Nanobody design against a DUF4926 domain-containing protein

The target was a DUF4926 domain-containing protein from Enterobacterales.

Target sequence: MKRAELDVVVLDEDIPDEGLVKGAVGTIVMVFDTPTLGYLVEFCDEEGRTIAMPALLPAQLKSYFIPGTLKTRLVRPE

Starting nanobody, numbered sequentially along the chain: QVQLVEYGGGSVQAGGYLRLSCVASGSTSGISTYGWYRQAPGKERELVASIDSRRRTKYADSVKGRFTISRDNAKNTVYLQMNSLKPEDTAVYYCAAISWGDGLHAYWGQGTQVTVSS

The two are predicted to dock like this:
């Protein structure tokens, strides 16, 4: 499944070096496909400050959804 | 394993131009994609431009036609030519590199200030 810039995603594993845990919600800020598909994903704290912006493989992410609904694309706040 | 250092920031009047450079050192052979990001006070960090190993480019709508990203792989350097600068371009500009050398990693520079006065 190919994801798009500005898609909201959920981290599917811990990334201790970045201070991130499974279940963290992030926003895709770049899609890159050379040599293979990957994503630069921004994770923010409750105040909207960037905690980390790691590069991740598709297998490290799952879809964000509200129970009973399809995922909603979020626009990054300005 | 990769270090990025930005150069070329500074102050310029609106309508002016600057050229940023970012030099990568360390284990650079695995770098596939470079990006320039910026962050103004009180705003989120945003993608300005990216360039991949095939030199395909992407630009934020706010800079299209004014900014040009390029790379020199022999020097492990990425550039951002910024023309027709506006006060709205005032921000800290960050270089980023996506590397596949020892697994997938993103590396970031420390940033360089660009200030555009009216």
């Amino acid at each position: 499944m190919k994801r798009a810039e500005l898609d909201v995603v959920v981290l599917d594993e811990d990334i201790p070096d970045e201070g991130l845990v499974k279940g963290a919600v992030g926003t895709i800020v770049m899609v890159f496909d050379t040599p293979t598909l990957g994503y630069l994903v921004e994770f923010c704290d409750e105040e909207g400050r960037t905690i980390a912006m790691p590069a991740l493989l598709p297998a490290q992410l799952k879809s964000y959804f509200i129970p009973g609904t399809l995922k909603t694309r979020l626009v990054r706040p300005e | 394993q990769v270090q990025l250092v930005e150069y070329g920031g500074g102050s310029v009047q609106a309508g002016g131009y600057l050229r940023l450079s970012c030099v990568a050192s360390g284990s650079t052979s695995g770098i596939s994609t470079y990006g320039w990001y910026r962050q103004a006070p009180g705003k989120e960090r945003e993608l300005v431009a990216s360039i991949d190993s095939r030199r395909r480019t992407k630009y934020a709508d706010s800079v299209k036609g004014r900014f040009t990203i390029s790379r020199d792989n022999a020097k492990n350097t990425v550039y951002l030519q910024m023309n027709s600068l506006k006060p709205e371009d005032t921000a800290v500009y960050y270089c980023a590199a996506i590397s596949w050398g020892d697994g997938l990693h993103a590396y970031w520079g420390q940033g360089t200030q660009v200030t555009v006065s009216s």

All structures and binding effects here were computed, and none was measured by experiment.

The first candidate had asparagine in place of Trp100, in the nanobody's CDR3. Predicted binding was reduced. Tryptophan had lain against the target's Phe32, Pro35, Thr36 and Leu57, and the mutant could not be placed reliably. A small amide probably could not cover this largely nonpolar patch.

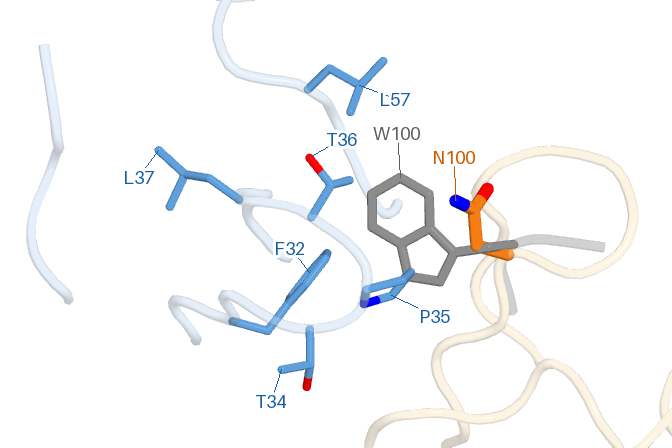
Asparagine (orange) in place of Trp100 (gray), with target residues in blue, including Phe32, Pro35, Thr36 and Leu57. Throughout, dashed lines are the polar contacts of just the one model drawn; the description keeps to bonds found in a majority of the models.

With phenylalanine in place of Ile98, also in CDR3, computed binding went down. Isoleucine had rested on the target's Met30 and Phe32. The ring kept the site hydrophobic but gave no dependable pose, so its shape may have fitted poorly among these neighbors.

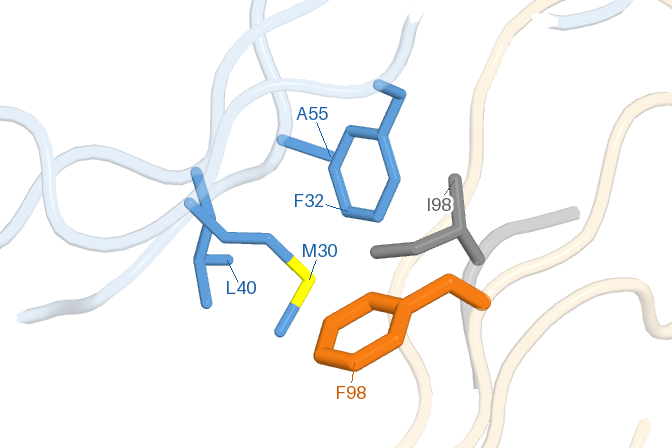
Phenylalanine in place of Ile98, beside target Met30, Phe32 and Leu40.

Another candidate combined lysine in place of Ser32, arginine in place of Ser53, glutamine in place of Lys58 and glycine in place of Leu104. It was much less likely to bind, by the model. In the parent, the best design so far, Ser32 (CDR1) hydrogen-bonded to the backbone of target Thr34, which Ser53 (CDR2) only grazed. Lys58 (CDR2) formed a salt bridge with target Glu5 and a hydrogen bond to the Val31 backbone, while Leu104 (CDR3) nestled against target Phe32, Ala55, Leu56 and Leu57. No clear pose emerged, and the loss could not be assigned to one mutation.

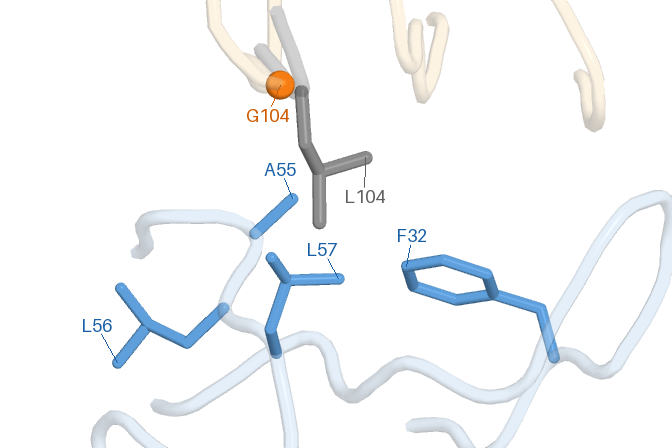
Glycine in place of Leu104, laid onto the parent's pose, with target Phe32, Ala55, Leu56 and Leu57.

Asparagine in place of Leu104, on its own, greatly reduced predicted binding and left the pose uncertain. The two side chains are similar in size, which suggested that the target's patch of Phe32, Ala55, Leu56 and Leu57 needed a nonpolar partner.

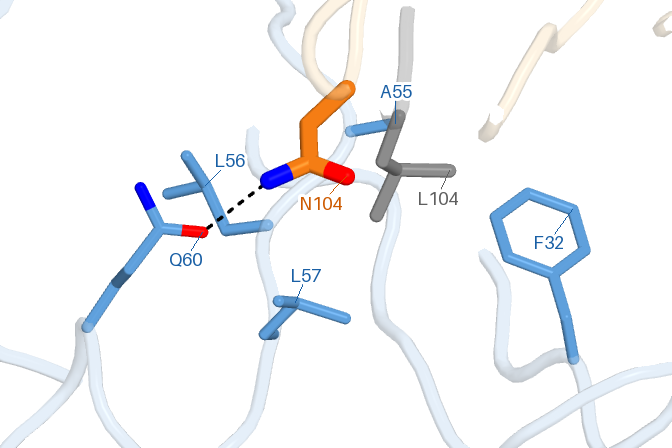
Asparagine in place of Leu104, near target Phe32, Ala55, Leu56 and Leu57.

Next came aspartate in place of Ser32, alanine in place of Gly101, glutamine in place of His105 and glycine in place of Ala106. Computed binding went down, with no settled pose. The three CDR3 residues had made little or no contact with the target. Aspartate may have disrupted the serine's bond to target Thr34, but that mutation was not tested separately.

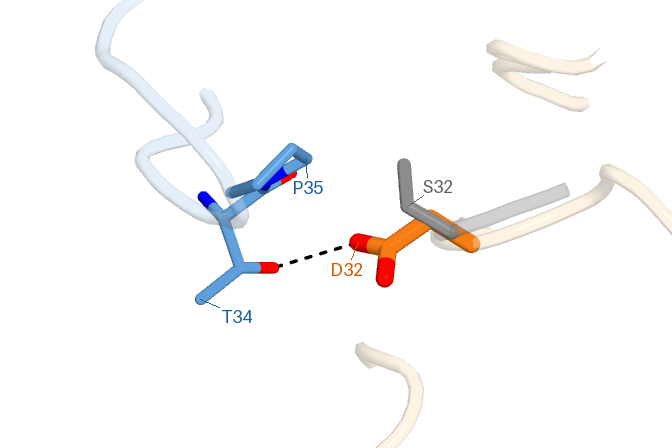
Aspartate in place of Ser32, beside target Thr34 and Pro35.

One candidate carried phenylalanine in place of Ile98, tyrosine in place of Trp100, phenylalanine in place of Leu104 and lysine in place of His105. Predicted binding was greatly improved, and this became the parent. Phe98 lay on target Phe32 and Leu40, leaving Met30. Tyr100 gave up target Phe32, kept Pro35, Thr36 and Leu57, and added a hydrogen bond to the Thr36 backbone. Phe104 retained the leucine's contacts and also reached target Gly38 and Tyr39, while Lys105, like the histidine, only brushed Ala55. Elsewhere, the nanobody's Thr33 gained contact with target Phe32, and Lys58 lost its bond to Val31. Since Phe98 alone had been unfavorable, the rings may have fitted as a set, and no single mutation could be credited.

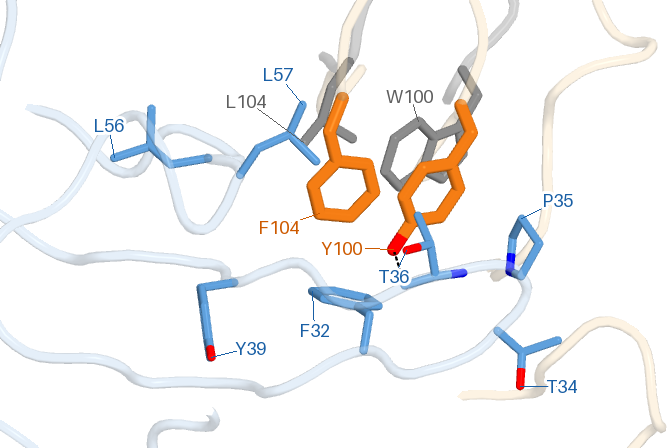
Tyrosine in place of Trp100 and phenylalanine in place of Leu104, with target Phe32, Pro35, Thr36, Tyr39 and Leu57.

Tryptophan in place of Phe98 sent computed binding sharply down. The parent's ring had sat against target Phe32 and Leu40, whereas the mutant had no reliable placement. The larger indole was perhaps too bulky for that space.

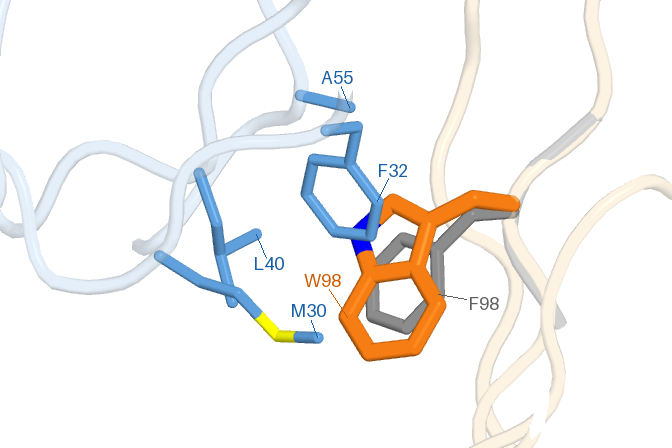
Tryptophan in place of Phe98, laid onto the parent's pose, near target Met30, Phe32 and Leu40.

A further candidate had lysine in place of Arg54, tryptophan in place of Tyr100, leucine in place of Phe104 and tyrosine in place of Lys105. Predicted binding was strongly reduced, and the pose was unresolved. The nanobody's Arg54 and Lys105 had been marginal to the interface. Likelier causes were the removal of the tyrosine that bonded to target Thr36 and of the ring that reached Gly38 and Tyr39.

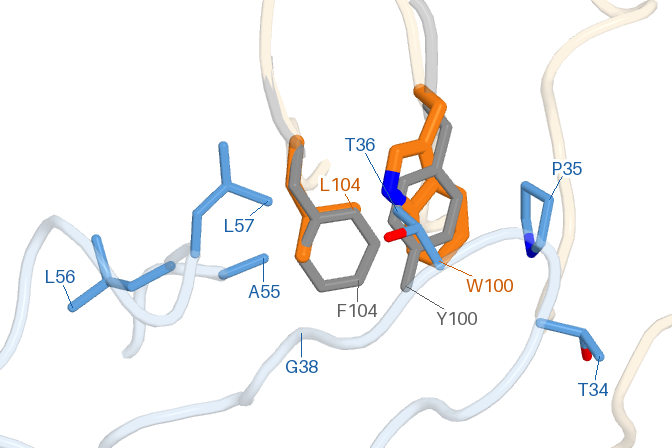
Tryptophan in place of Tyr100 and leucine in place of Phe104, with target Pro35, Thr36, Gly38 and Leu57.

Proline in place of Lys58, asparagine in place of Phe98, serine in place of Tyr100 and aspartate in place of Phe104 together made the nanobody far less likely to bind, by the model. It found no convincing pose. These mutations removed the charge that paired with target Glu5 and set small polar groups where rings had covered nonpolar surface. Any of them could have contributed.

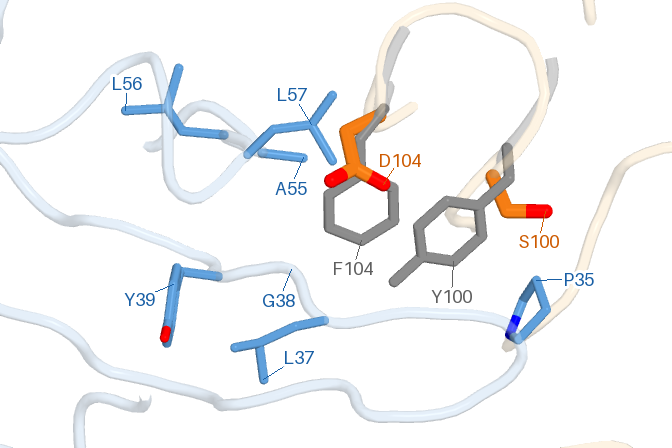
Aspartate in place of Phe104 and serine in place of Tyr100, laid onto the parent's pose, near target Pro35, Tyr39 and Leu57.

With tyrosine in place of Phe104, computed binding went down steeply. The ring still touched target Phe32, Gly38, Ala55 and Leu57, but left Tyr39 and Leu56. Tyr104 now contacted target Thr36 and hydrogen-bonded to its backbone, while Tyr100 lost its own bond there. The added hydroxyl seemed to have displaced an existing interaction and shifted the packing.

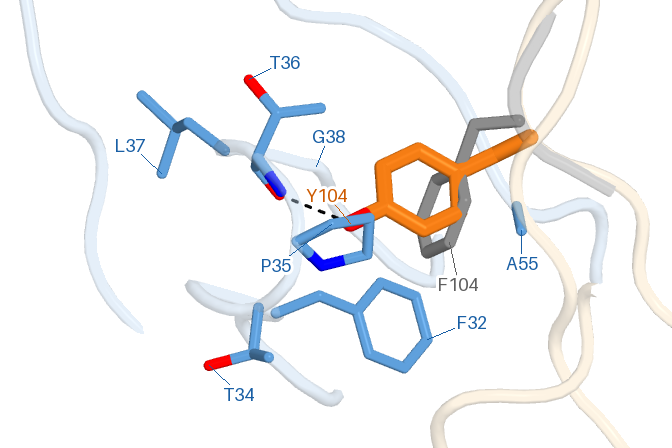
Tyrosine in place of Phe104, with target Phe32, Thr36, Gly38 and Ala55.

Alanine in place of Gly101 improved predicted binding, and this candidate became the parent. Neither residue made lasting contact with the target, so the contacts did not explain the gain. Alanine allows fewer backbone conformations than glycine and may have steadied CDR3.

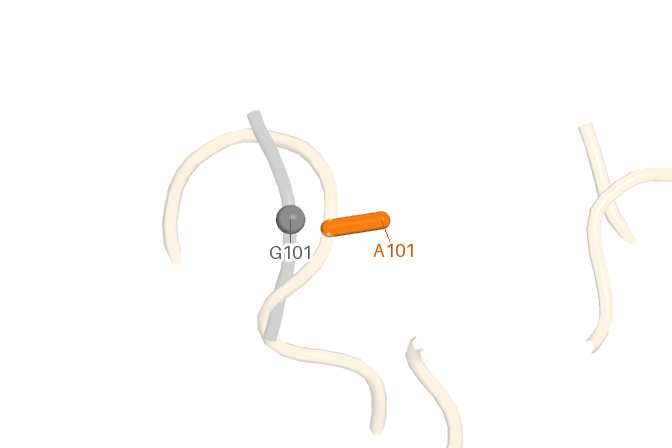
Alanine in place of Gly101, with no target residue close enough to be drawn.

The following candidate had asparagine in place of Ser32, valine in place of Thr33, tryptophan in place of Tyr100 and leucine in place of Phe104. Computed binding went far down, and no trustworthy pose was obtained. The CDR1 mutations altered residues that had met target Thr34 and Phe32. The CDR3 pair again put the Thr36 hydrogen bond and the packing on Gly38 and Tyr39 at risk, though the effects could not be separated.

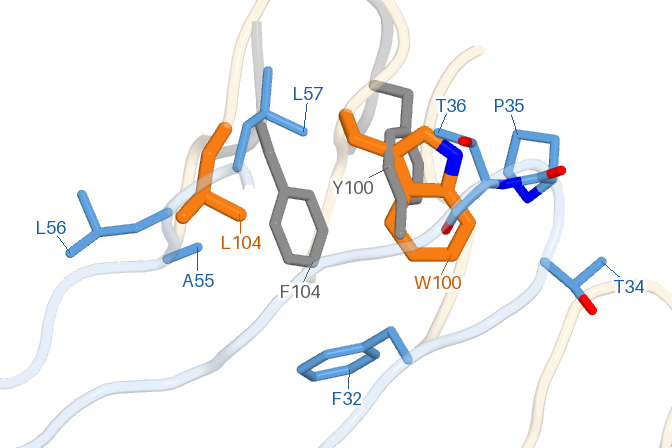
Leucine in place of Phe104 and tryptophan in place of Tyr100, laid onto the parent's pose, with target Phe32, Pro35, Thr36 and Leu57.

Valine in place of Thr33, taken alone, greatly reduced predicted binding. Both side chains rested on target Phe32, so the contacts offered no explanation. Valine has nearly the same shape but lacks the hydroxyl, which may have supported the nanobody's own loop structure.

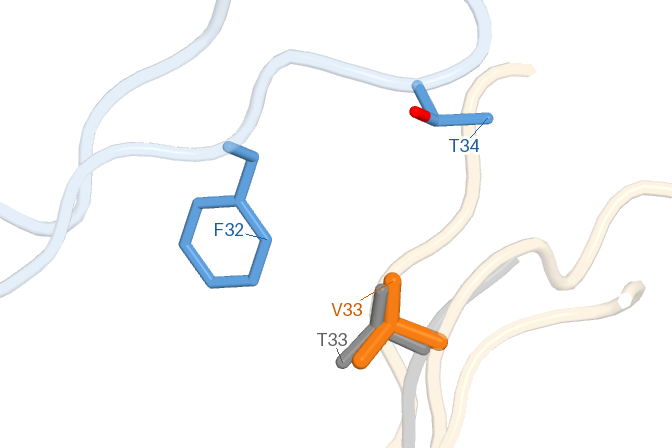
Valine in place of Thr33, beside target Phe32 and Thr34.

A candidate with isoleucine in place of Phe98, glycine in place of Ala101, leucine in place of Phe104 and serine in place of Lys105 was much less likely to bind, by the model. Its pose was indeterminate. It undid the favorable alanine and removed rings that had covered target Phe32, Gly38, Tyr39 and Leu40. Keeping Tyr100 was not enough to offset these changes.

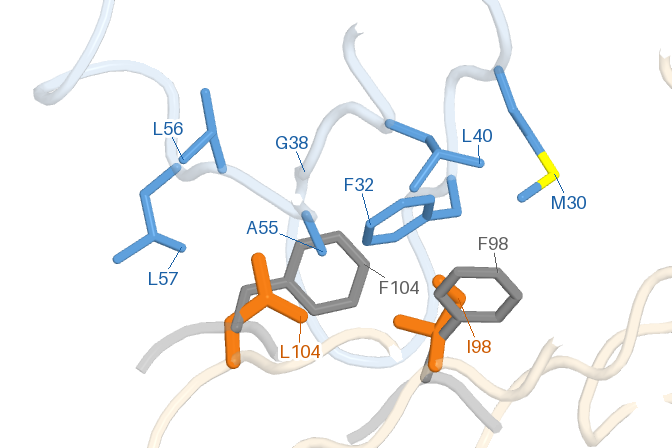
Leucine in place of Phe104 and isoleucine in place of Phe98, with target Met30, Phe32, Gly38 and Leu40.

Aspartate in place of Ser53 left predicted binding essentially unchanged, and the parent was kept. Both residues only skimmed target Thr34. The nanobody's Arg56 lost its hydrogen bond to Thr34 at no evident net cost, suggesting some tolerance at this edge.

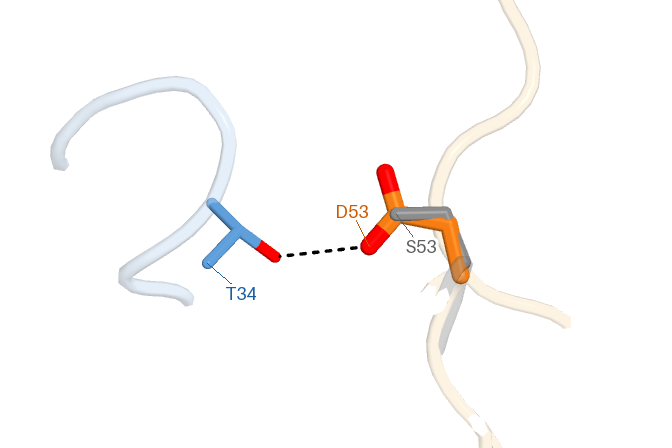
Aspartate in place of Ser53, near target Thr34.

When leucine stood in place of Phe98, computed binding went down sharply and the pose became uncertain. Leucine probably filled the space against target Phe32 and Leu40 less well. With tryptophan also disfavored, this site appeared to need a close fit once Tyr100 and Phe104 were present.

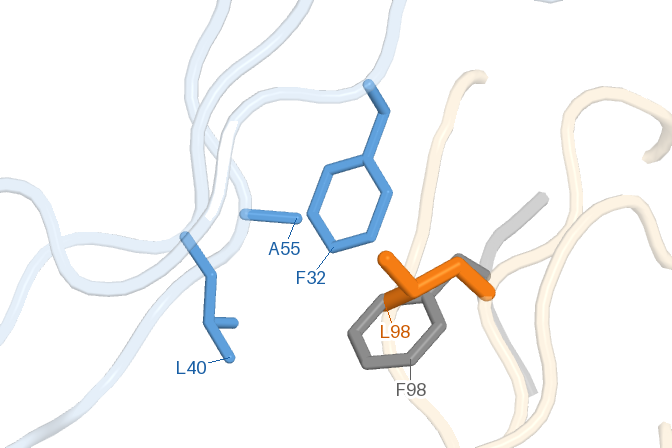
Leucine in place of Phe98, with target Phe32, Leu40 and Ala55.

Isoleucine in place of Gly103 strongly reduced predicted binding. Glycine had made only glancing contact with target Leu57, and the mutant yielded no credible pose. A branched side chain may have crowded the site or strained the CDR3 backbone next to Phe104.

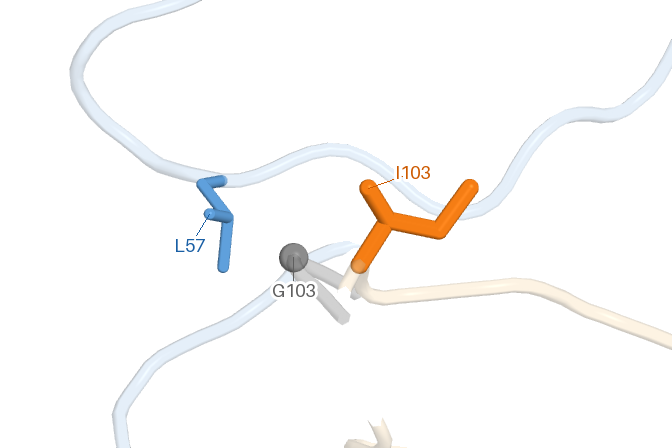
Isoleucine in place of Gly103, beside target Leu57.

The best design overall differed from the start by Phe98, Tyr100, Ala101, Phe104 and Lys105. Its predicted binding was greatly improved, although the modelled interface was only moderately confident.

Final sequence: QVQLVEYGGGSVQAGGYLRLSCVASGSTSGISTYGWYRQAPGKERELVASIDSRRRTKYADSVKGRFTISRDNAKNTVYLQMNSLKPEDTAVYYCAAFSYADGFKAYWGQGTQVTVSS

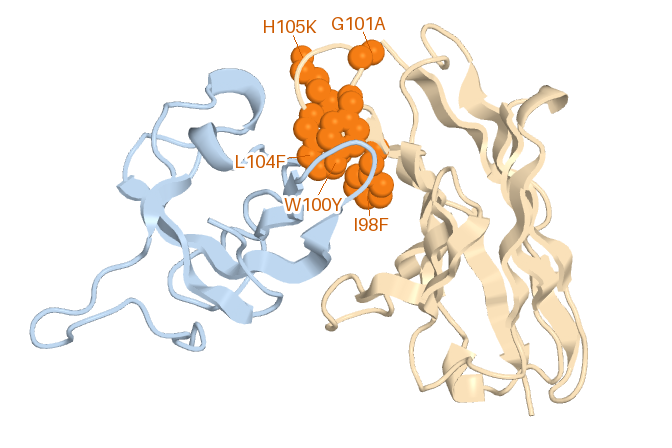
The final complex, with the target pale blue, the nanobody pale orange and side chains that differ from the start as orange spheres.

The predictions favored a set of aromatic CDR3 residues on the target's nonpolar surface: Phe98 against Phe32 and Leu40, Tyr100 on Pro35 and Thr36 with a backbone hydrogen bond, and Phe104 across Phe32, Gly38, Tyr39 and Ala55 to Leu57. They also favored Ala101, Gly103 and Thr33 in the nanobody, possibly for loop shape.

Around this core, the nanobody's Ser32 bonded to target Thr34, and Arg56 and Lys58 paired with target Asp33 and Glu5. Framework residues Tyr37, Leu47 and Trp108 covered target Leu40, Met30 and Met53, respectively. None of these was tested singly, nor were the like-charge pairings of nanobody Glu44 and Asp52 with target Glu42 and Asp33.

The model disfavored small polar residues at positions 100 and 104, a hydroxyl on the ring at 104 and bulk at 103. At 98, it favored phenylalanine over larger or smaller side chains, but only after the neighboring CDR3 residues had changed too.